Researcher: The target is a bacterial DUF3173 domain-containing protein, with this sequence: MITVTKKDLIALGYGTSFAADIIREAKKLMISKGHTYYQSRKLDRVPREAVEELLGIRFQDGQAECTSCTPM

The starting antibody Fv, with heavy (HC) and light (LC) chains each numbered sequentially, is: VH: QVQLQESGPGLVKPSETLSLTCSISGVSISDQYLSWIRQSPGKGLEWIGYIDDDGDTDYNPSLKSRLTISVDTSKNQFSLKITSVTAADTAVYYCASTDGGDVDESEYWGQGTPVTVSS VL: EIVLTQSPATLSVSPGGRASLSCRASQSVLIFLSWYQQKPGQAPRLVIYGASRRATDISPRFSGSRSGTDFNLTISRMQSGDFAVYFCQQRFGEGSTFGQGTKLEIK

Predicted structure:
């Protein structure tokens, strides 16, 4: 399963604050879909697809690679 | 109970360095995302910068060349330095802390400390 | 830079009434918009994050909503403690900015 962490997002050029917000909101998105596993405070990663849906983008094949992501 | 307190000189001379410390109690700083914000009548609320639990920083682009934010986990403190200050840096300075990676957002602020830049 | 424009500058509401405060972003910030309450002599207090999620210990009388780049904070059944200045903040991309504030005052 392809997952994304805060550190993966920072490595792609997202700011630290924004990367943290993305992970939190992606967890909330997964919870809203019935995946209560994502309620865990210790879970540091989310599905790539949740991040893609949240941001309206697509990552390329492979871990957290993004053809249309740019640091803002 | 989480509490933050800003400390540092309230008066700084122009061209010198503004230096503030935020002391945190009630949680470990290593579990927190940390911010500095300032407020003035002319500019309102202005985000200064951010530091995470790994020491990675985000700085306001307009201030970046003059900023340093750092963390001291052994003292449960983080700090702000702004070099070459002018009257435009006169403001009330706040530190703030947010739980890292938490799905429920809790955000804690210090009470603020006024800093005046004046000859 | 993303500019947040709040309106109105001042809003007068009777106790028990309903307030609606607007924040418009100059470009898309998706859902990465927060609302803060600030009373005189105090630090700002987080009320809403993620456009619509209430912060810890915030009354359900507060709700946030988003339509594109337009965001609203709604406060129902206004109580004396709700009269304050309200700021929006965006945390999208690199950096962060605040709106200029809306003063919510007793009518």
């Amino acid at each position: 399963m392809i997952t994304v962490t805060k550190k993966d997002l920072i490595a792609l050029g997202y700011g630290t604050s924004f990367a943290a917000d993305i992970i939190r909101e992606a967890k909330k998105l997964m919870i809203s879909k019935g995946h209560t596993y994502y309620q865990s405070r210790k879970l540091d990663r989310v599905p790539r697809e949740a991040v893609e849906e949240l941001l309206g983008i697509r990552f390329q094949d492979g871990q957290a690679e993004c053809t249309s992501c740019t640091p803002m | 109970q989480v509490q933050l307190q800003e400390s540092g000189p309230g008066l700084v001379k122009p061209s010198e360095t503004l230096s503030l410390t935020c002391s945190i109690s009630g949680v470990s700083i290593s579990d927190q995302y940390l911010s500095w914000i300032r407020q003035s009548p002319g500019k309102g609320l202005e985000w200064i910068g951010y530091i995470d639990d790994d020491g990675d920083t985000d700085y306001n682009p307009s201030l970046k060349s003059r900023l340093t934010i750092s963390v001291d986990t052994s003292k449960n403190q983080f700090s702000l330095k702004i070099t070459s200050v002018t009257a435009a840096d006169t403001a009330v300075y706040y530190c703030a802390s947010t739980d890292g990676g938490d799905v429920d957002e809790s955000e804690y602020w210090g009470q603020g400390t006024p800093v005046t830049v004046s000859s | 830079e993303i500019v947040l424009t709040q309106s109105p500058a001042t809003l007068s509401v009777s106790p028990g009434g309903r307030a609606s405060l607007s924040c418009r972003a100059s470009q898309s910030v998706l859902i990465f918009l927060s609302w803060y309450q600030q009373k005189p002599g105090q630090a700002p207090r987080l009320v809403i994050y993620g456009a619509s999620r209430r912060a810890t210990d915030i009354s359900p009388r507060f709700s946030g909503s988003r339509s594109g780049t337009d965001f609203n904070l709604t406060i129902s059944r206004m109580q004396s403690g709700d009269f304050a200045v309200y700021f929006c903040q965006q945390r999208f991309g690199e950096g962060s900015t605040f709106g200029q504030g809306t003063k919510l005052e007793i009518k």

Modeller: Every structure and binding outcome here is predicted, and none is measured.

Researcher: What does HC D102W + LC F32R + LC G93L do?

Modeller: Computed binding goes down sharply, and no reliable pose emerges. In the parent sequence, HC Asp102 pairs with target Arg41, LC Gly93 grazes target Phe18, and LC Phe32 lies against target Phe18, Asp21, Ile22, Leu54 and Leu55. Putting arginine on that largely hydrophobic patch may be costly, but the substitutions cannot be judged separately.

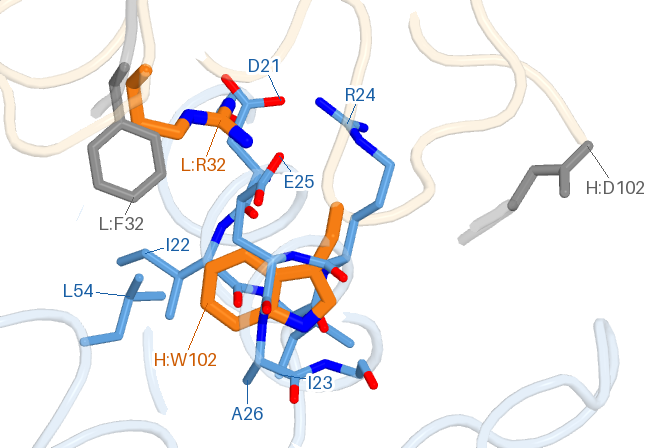
LC F32R and HC D102W overlaid on the parent pose near target Asp21, Ile22, Arg24 and Leu54, with old side chains gray, new ones orange and target residues blue. Here and below, any dashes link polar atoms that lie close in one sampled model; a bond that most other predictions lack is treated as absent in the text.

Researcher: How about HC Y33V + LC I31D + LC R91P?

Modeller: That comes out far behind in the prediction, with no dependable placement. HC Tyr33 normally rests on target Lys6 and Ala20, and LC Ile31 on target Glu25 and Leu54, where aspartate could meet repulsion. Proline in CDR-L3 cannot reproduce the salt bridge from LC Arg91 to target Asp21.

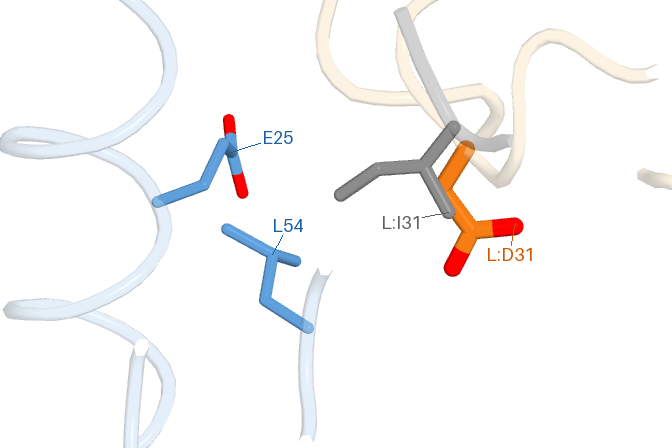
LC I31D overlaid on the parent pose beside target Glu25 and Leu54.

Researcher: And HC V103G + HC D104R + LC R91H?

Modeller: The calculation strongly disfavors it and leaves the pose uncertain. In the parent's CDR-H3, the Val103 backbone and Asp104 side chain both engage target Lys28. Arginine reverses the charge facing that lysine, while the shorter, mostly neutral histidine is probably a poorer partner for target Asp21.

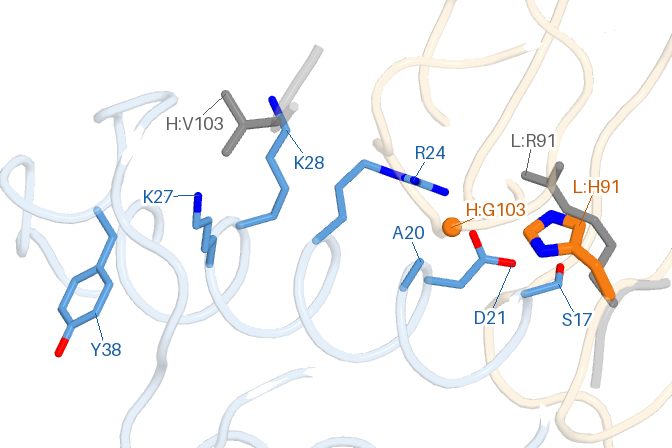
HC V103G and LC R91H overlaid on the parent pose near target Asp21, Arg24 and Lys28.

Researcher: What happens with HC Y50E alone?

Modeller: Computed binding falls steeply, and the complex becomes uncertain. HC Tyr50, in CDR-H2, covers target Thr16 and Ser17. In this sequence, glutamate apparently fails to make up for the lost ring contact.

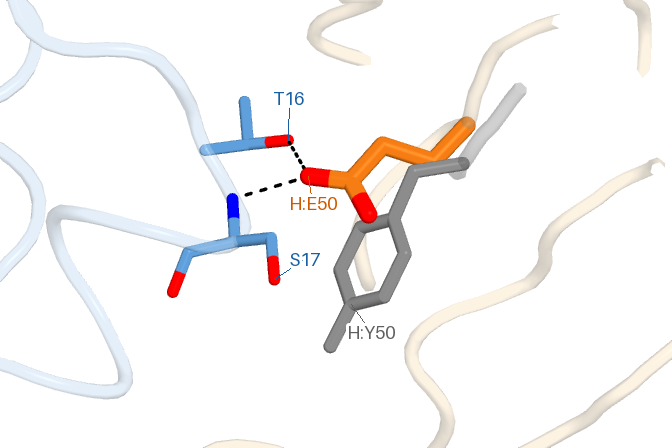
HC Y50E beside target Thr16 and Ser17.

Researcher: What about HC Y33T + HC V103Y + LC F32E?

Modeller: It is computed to be highly unfavorable, without a trustworthy pose. Threonine offers target Lys6 and Ala20 less surface than HC Tyr33, and HC Val103 changes beside target Lys28. I suspect the LC glutamate most, since it brings negative charge to the hydrophobic patch and target Asp21.

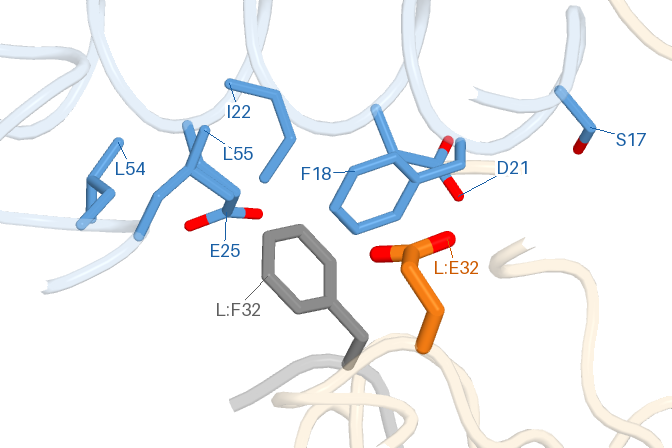
LC F32E near target Phe18, Asp21, Ile22, Leu54 and Leu55.

Researcher: How does HC D52Q + LC R53E + LC R91V fare?

Modeller: It lands far behind in the prediction, with no settled arrangement. Each original residue forms a salt bridge: HC Asp52 with target Lys6, LC Arg53 with target Glu25, and LC Arg91 with target Asp21. Removing them together plausibly costs too much charge pairing.

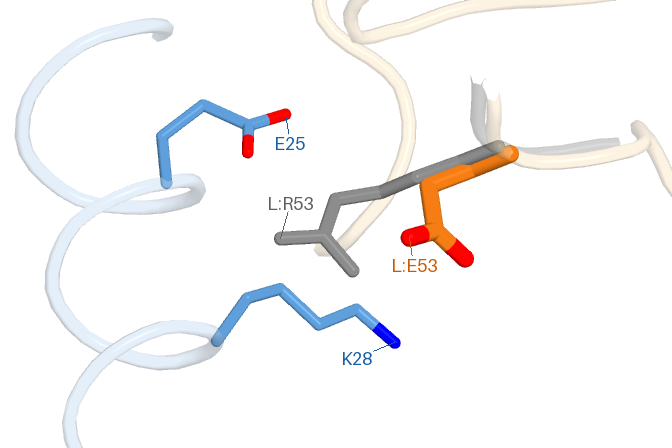
LC R53E overlaid on the parent pose beside target Glu25 and Lys28.

Researcher: What of HC V103P + HC E105Y + LC E94D?

Modeller: Computed binding drops a long way, and the pose is unresolved. Proline may distort the loop where the HC Val103 backbone bonds to target Lys28. Tyrosine gives up HC Glu105's salt bridge to target Arg24, though it also removes a charge clash with target Asp21. LC Glu94 has no lasting contact to lose.

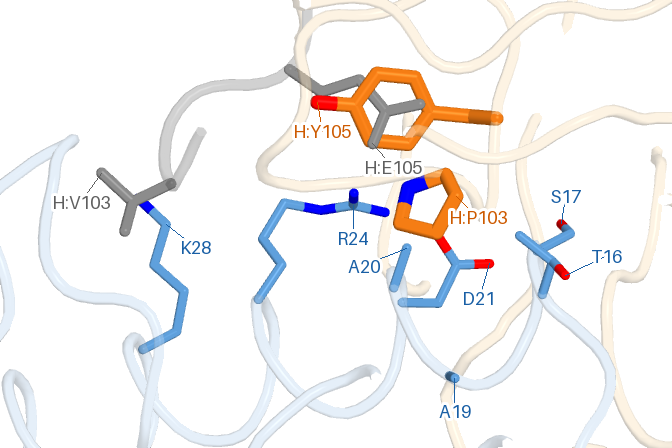
HC V103P and HC E105Y overlaid on the parent pose near target Asp21, Arg24 and Lys28.

Researcher: Suppose the trial is HC D52H + HC G101W + LC I31K.

Modeller: The calculation disfavors it. HC His52 touches target Ser17 in place of aspartate's contacts with target Lys6 and Thr16, while HC Asp54 and Asp56 pick up that lysine. HC Trp101 leans on target Arg41, which glycine only brushed. However, LC Lys31 hardly reaches target Leu54, and LC Phe32 loses that leucine too, so weaker hydrophobic packing may outweigh the gains.

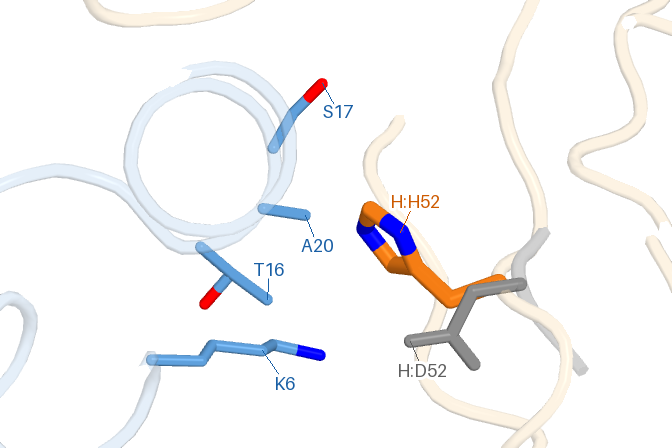
HC D52H, with the parent overlaid on the new pose, near target Lys6, Thr16 and Ser17.

Researcher: And HC D56Q + LC I31A + LC F92V?

Modeller: Computed binding is about level, so the parent sequence stays. HC position 56 trades a salt bridge with target Lys7 for contact with target Ile10. LC Ala31 loses isoleucine's packing, while LC Val92 still meets target Phe18. New contacts, including a hydrogen bond from LC Arg91 to target Ser17, may compensate.

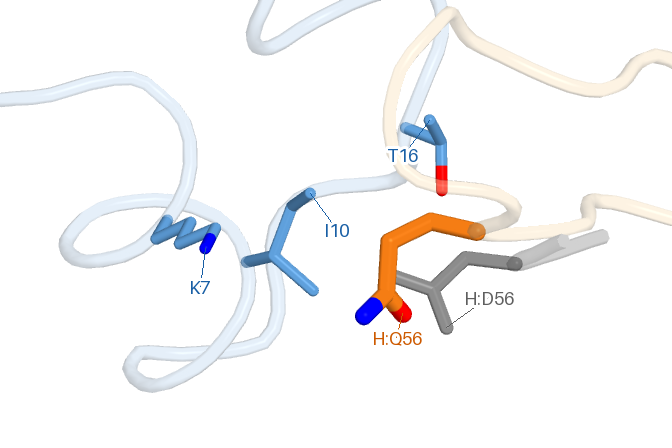
HC D56Q near target Lys7, Ile10 and Thr16.

Researcher: What does HC D52H + HC D104F + HC E105D give?

Modeller: It is heavily disfavored by the calculation, and no pose is convincing. The acids that pair with target Lys6 and Lys28 are both removed, and the one facing target Arg24 is shortened. Weakening charge pairing in CDR-H2 and CDR-H3 together is a plausible cause.

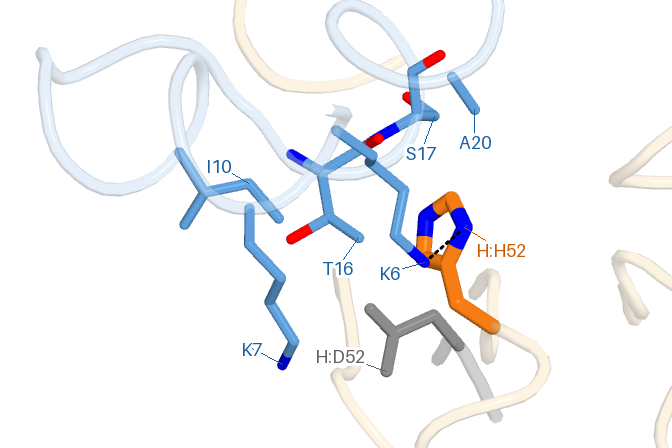
HC D52H near target Lys6, Lys7 and Thr16.

Researcher: How about HC V103Y + LC R53E + LC G93N?

Modeller: The prediction is essentially unchanged, and the parent sequence is kept. HC Tyr103 reaches target Ile31 and Gln39 in place of the backbone bond to target Lys28. LC Glu53 gives up the bridge to target Glu25 but still touches Lys28, now without like-charge repulsion. LC Asn93 settles against target Phe18. So V103Y and R53E can be tolerated, despite appearing in earlier losing combinations.

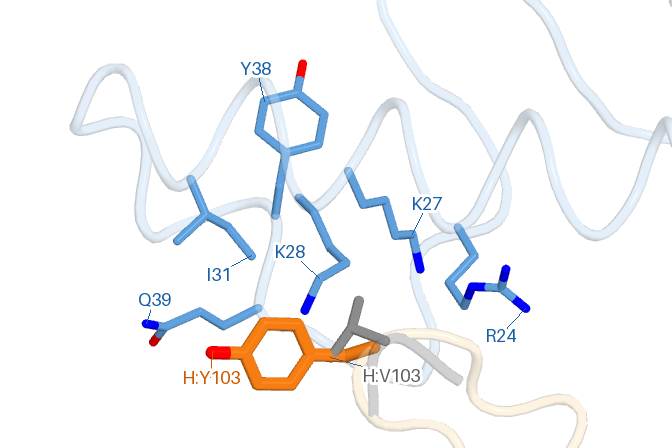
HC V103Y near target Lys28, Ile31 and Gln39.

Researcher: What about LC E94Y by itself?

Modeller: Computed binding goes up, and this becomes the parent sequence. Glutamate at this CDR-L3 position has no steady partner, whereas tyrosine lies against target Gly15, whose lack of a side chain lets a ring approach closely. Neighboring LC Gly93 gains a backbone-to-backbone hydrogen bond with Gly15, suggesting a better seated loop. HC Asp54 also gains target Lys6 and HC Asp58 bonds to target Thr16, although HC Asp102 loses target Arg41.

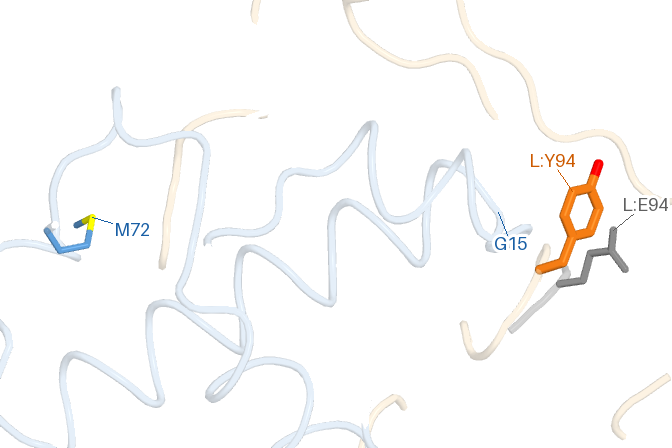
LC E94Y with target Gly15 and Met72.

Researcher: And LC L30Y on that background?

Modeller: It comes out behind in the prediction. Tyrosine keeps leucine's contact with target Leu55 and adds a hydrogen bond to its backbone, and HC Asp102 regains target Arg41. But LC Phe32 loses target Leu54, and HC Asp54 loses target Lys6. The larger ring may shift CDR-L1 enough to cost more than the new bond returns.

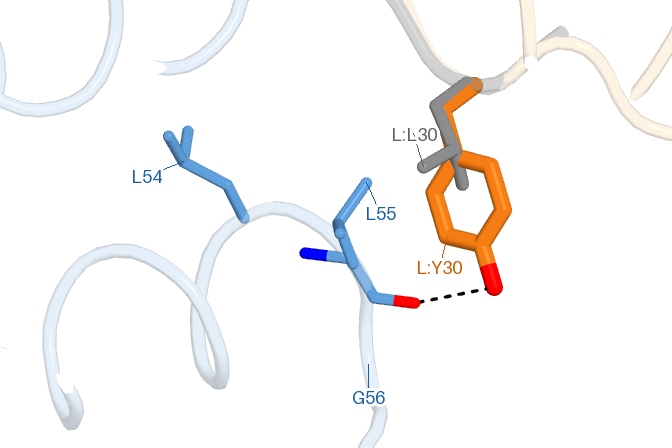
LC L30Y beside target Leu54, Leu55 and Gly56.

Researcher: What follows from HC D52R + HC T57S + HC V103K?

Modeller: Computed binding goes down sharply, with no credible pose. Arginine replaces the acid paired with target Lys6, and lysine replaces a valine resting on target Lys28, so both could be repelled. HC Thr57 only skims target Thr16 and seems less likely to matter.

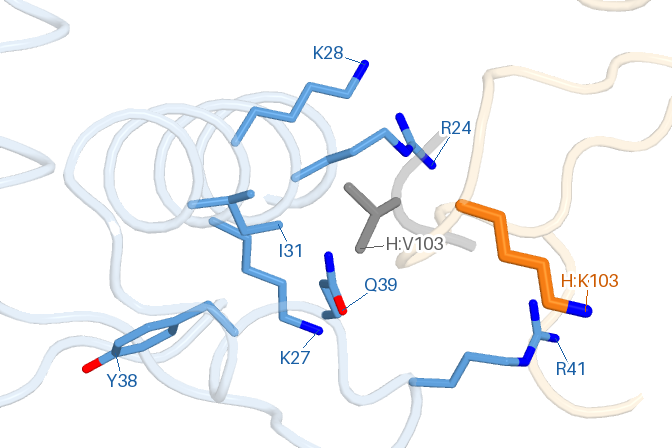
HC V103K overlaid on the parent pose near target Arg24, Lys27, Lys28 and Arg41.

Researcher: How does LC F32Y + LC Y49N + LC G93S do?

Modeller: It is computed to be very unfavorable, and its placement is unclear. Tyrosine adds a hydroxyl at the hydrophobic patch. Asparagine may be too short for the hydrogen bond that framework LC Tyr49 makes to target Lys28, and serine could disturb LC Gly93's backbone bond to target Gly15. Any of these might contribute.

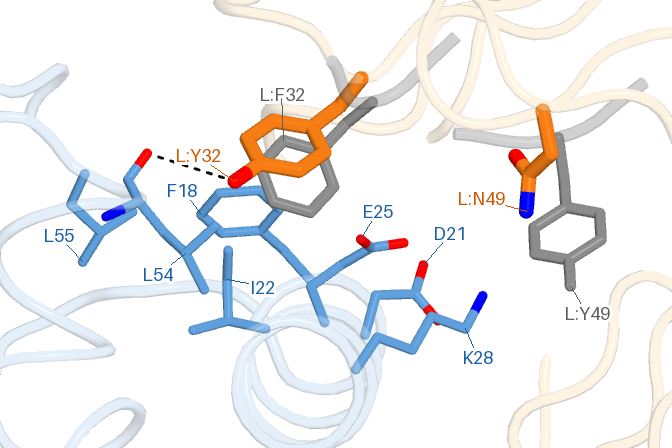
LC F32Y and LC Y49N near target Phe18, Lys28, Leu54 and Leu55.

Researcher: What about HC Y33D + HC Y50E + HC T98V?

Modeller: This comes out ahead in the prediction, and all three substitutions enter the parent sequence. HC Asp33 exchanges tyrosine's contact with target Ala20 for a salt bridge to target Lys6. HC Glu50 replaces ring packing with hydrogen bonds to target Thr16 and Ser17, including the Ser17 backbone, which HC Asp58 releases. HC Val98, like threonine, only grazes target Arg24. Y50E alone was strongly disfavored, so its effect appears to depend on the accompanying substitutions or on LC Tyr94.

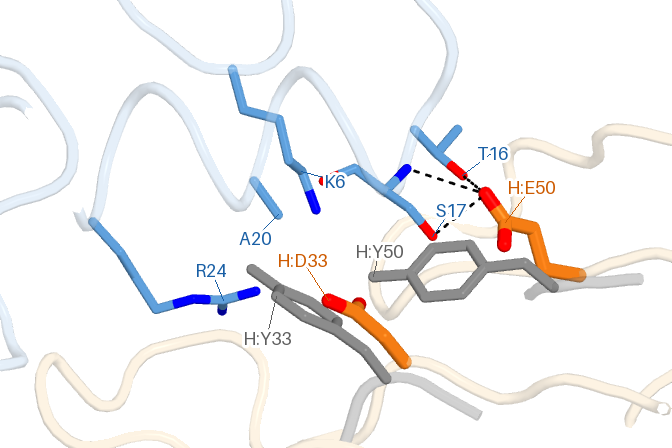
HC Y50E and HC Y33D near target Lys6, Thr16, Ser17 and Ala20.

Researcher: And HC Q32A + HC L34W + HC E105D?

Modeller: The calculation favors it, and these are carried forward too. In the parent, HC Glu105 sits close to the like-charged target Asp21, while the shorter aspartate pairs with target Lys28 and Arg41. HC Asp33 and Glu50 gain packing on target Thr16, although Glu50 loses a hydrogen bond there, and HC Asp52 and Asp99 lose their salt bridges. HC positions 32 and 34 make no steady target contact before or after, but could reshape CDR-H1. E105D also appeared in a losing combination, so it cannot take sole credit.

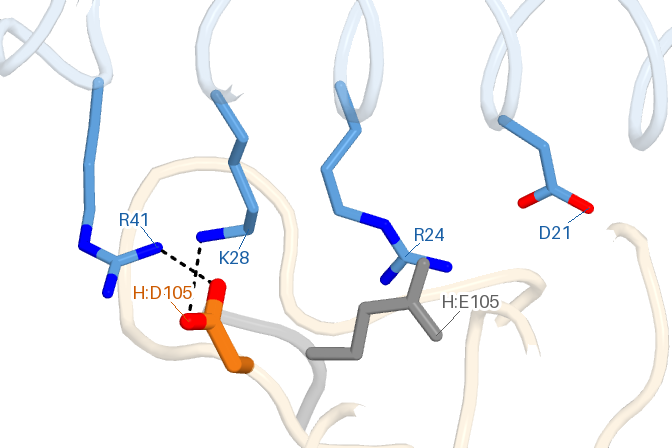
HC E105D near target Asp21, Arg24, Lys28 and Arg41.

Researcher: Which design is best overall?

Modeller: That one, combining HC Q32A + Y33D + L34W + Y50E + T98V + E105D with LC E94Y. It is far ahead of the start in predicted binding, with a confidently modelled interface: VH: QVQLQESGPGLVKPSETLSLTCSISGVSISDADWSWIRQSPGKGLEWIGEIDDDGDTDYNPSLKSRLTISVDTSKNQFSLKITSVTAADTAVYYCASVDGGDVDDSEYWGQGTPVTVSS VL: EIVLTQSPATLSVSPGGRASLSCRASQSVLIFLSWYQQKPGQAPRLVIYGASRRATDISPRFSGSRSGTDFNLTISRMQSGDFAVYFCQQRFGYGSTFGQGTKLEIK

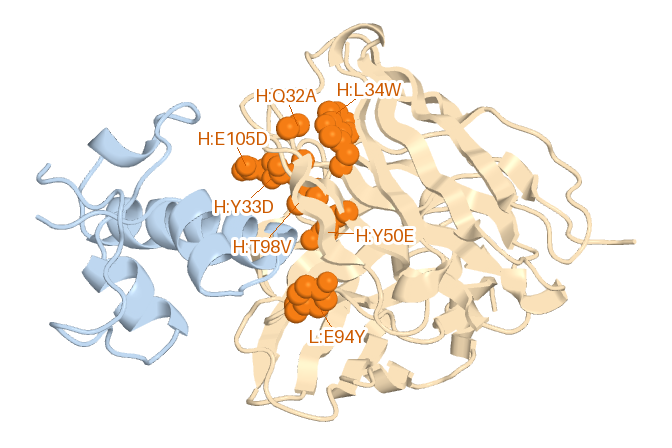
The final complex, with the target pale blue, the binder pale orange and side chains that differ from the start as orange spheres.

Researcher: So what does this target want from a binder?

Modeller: The predictions favor an acidic heavy chain facing the target's basic residues: HC Asp33 and Asp53 at Lys6, HC Asp54 at Lys7, and HC Asp105 at Lys28 and Arg41. HC Glu50 and Asp58 supply hydrogen bonds to target Thr16 and Ser17, though Glu50 is favored only in combination.

On the light chain, they favor hydrophobic Leu30, Phe32 and Phe92 over the target patch of Phe18, Ile22, Leu54 and Leu55. LC Arg91 pairs with target Asp21, LC Tyr49 bonds to target Lys28, and the more replaceable LC Arg53 meets target Glu25. Tyrosine at LC 94 is favored, and appears to help LC Gly93 bond to target Gly15.

The predictions argue against tyrosine at LC 30 and against adding positive charge opposite the target's lysines. Every trial replacing LC Phe32, LC Arg91, HC Asp52 or HC Asp104 also comes out behind, so those are prudent to keep, although none is changed in isolation.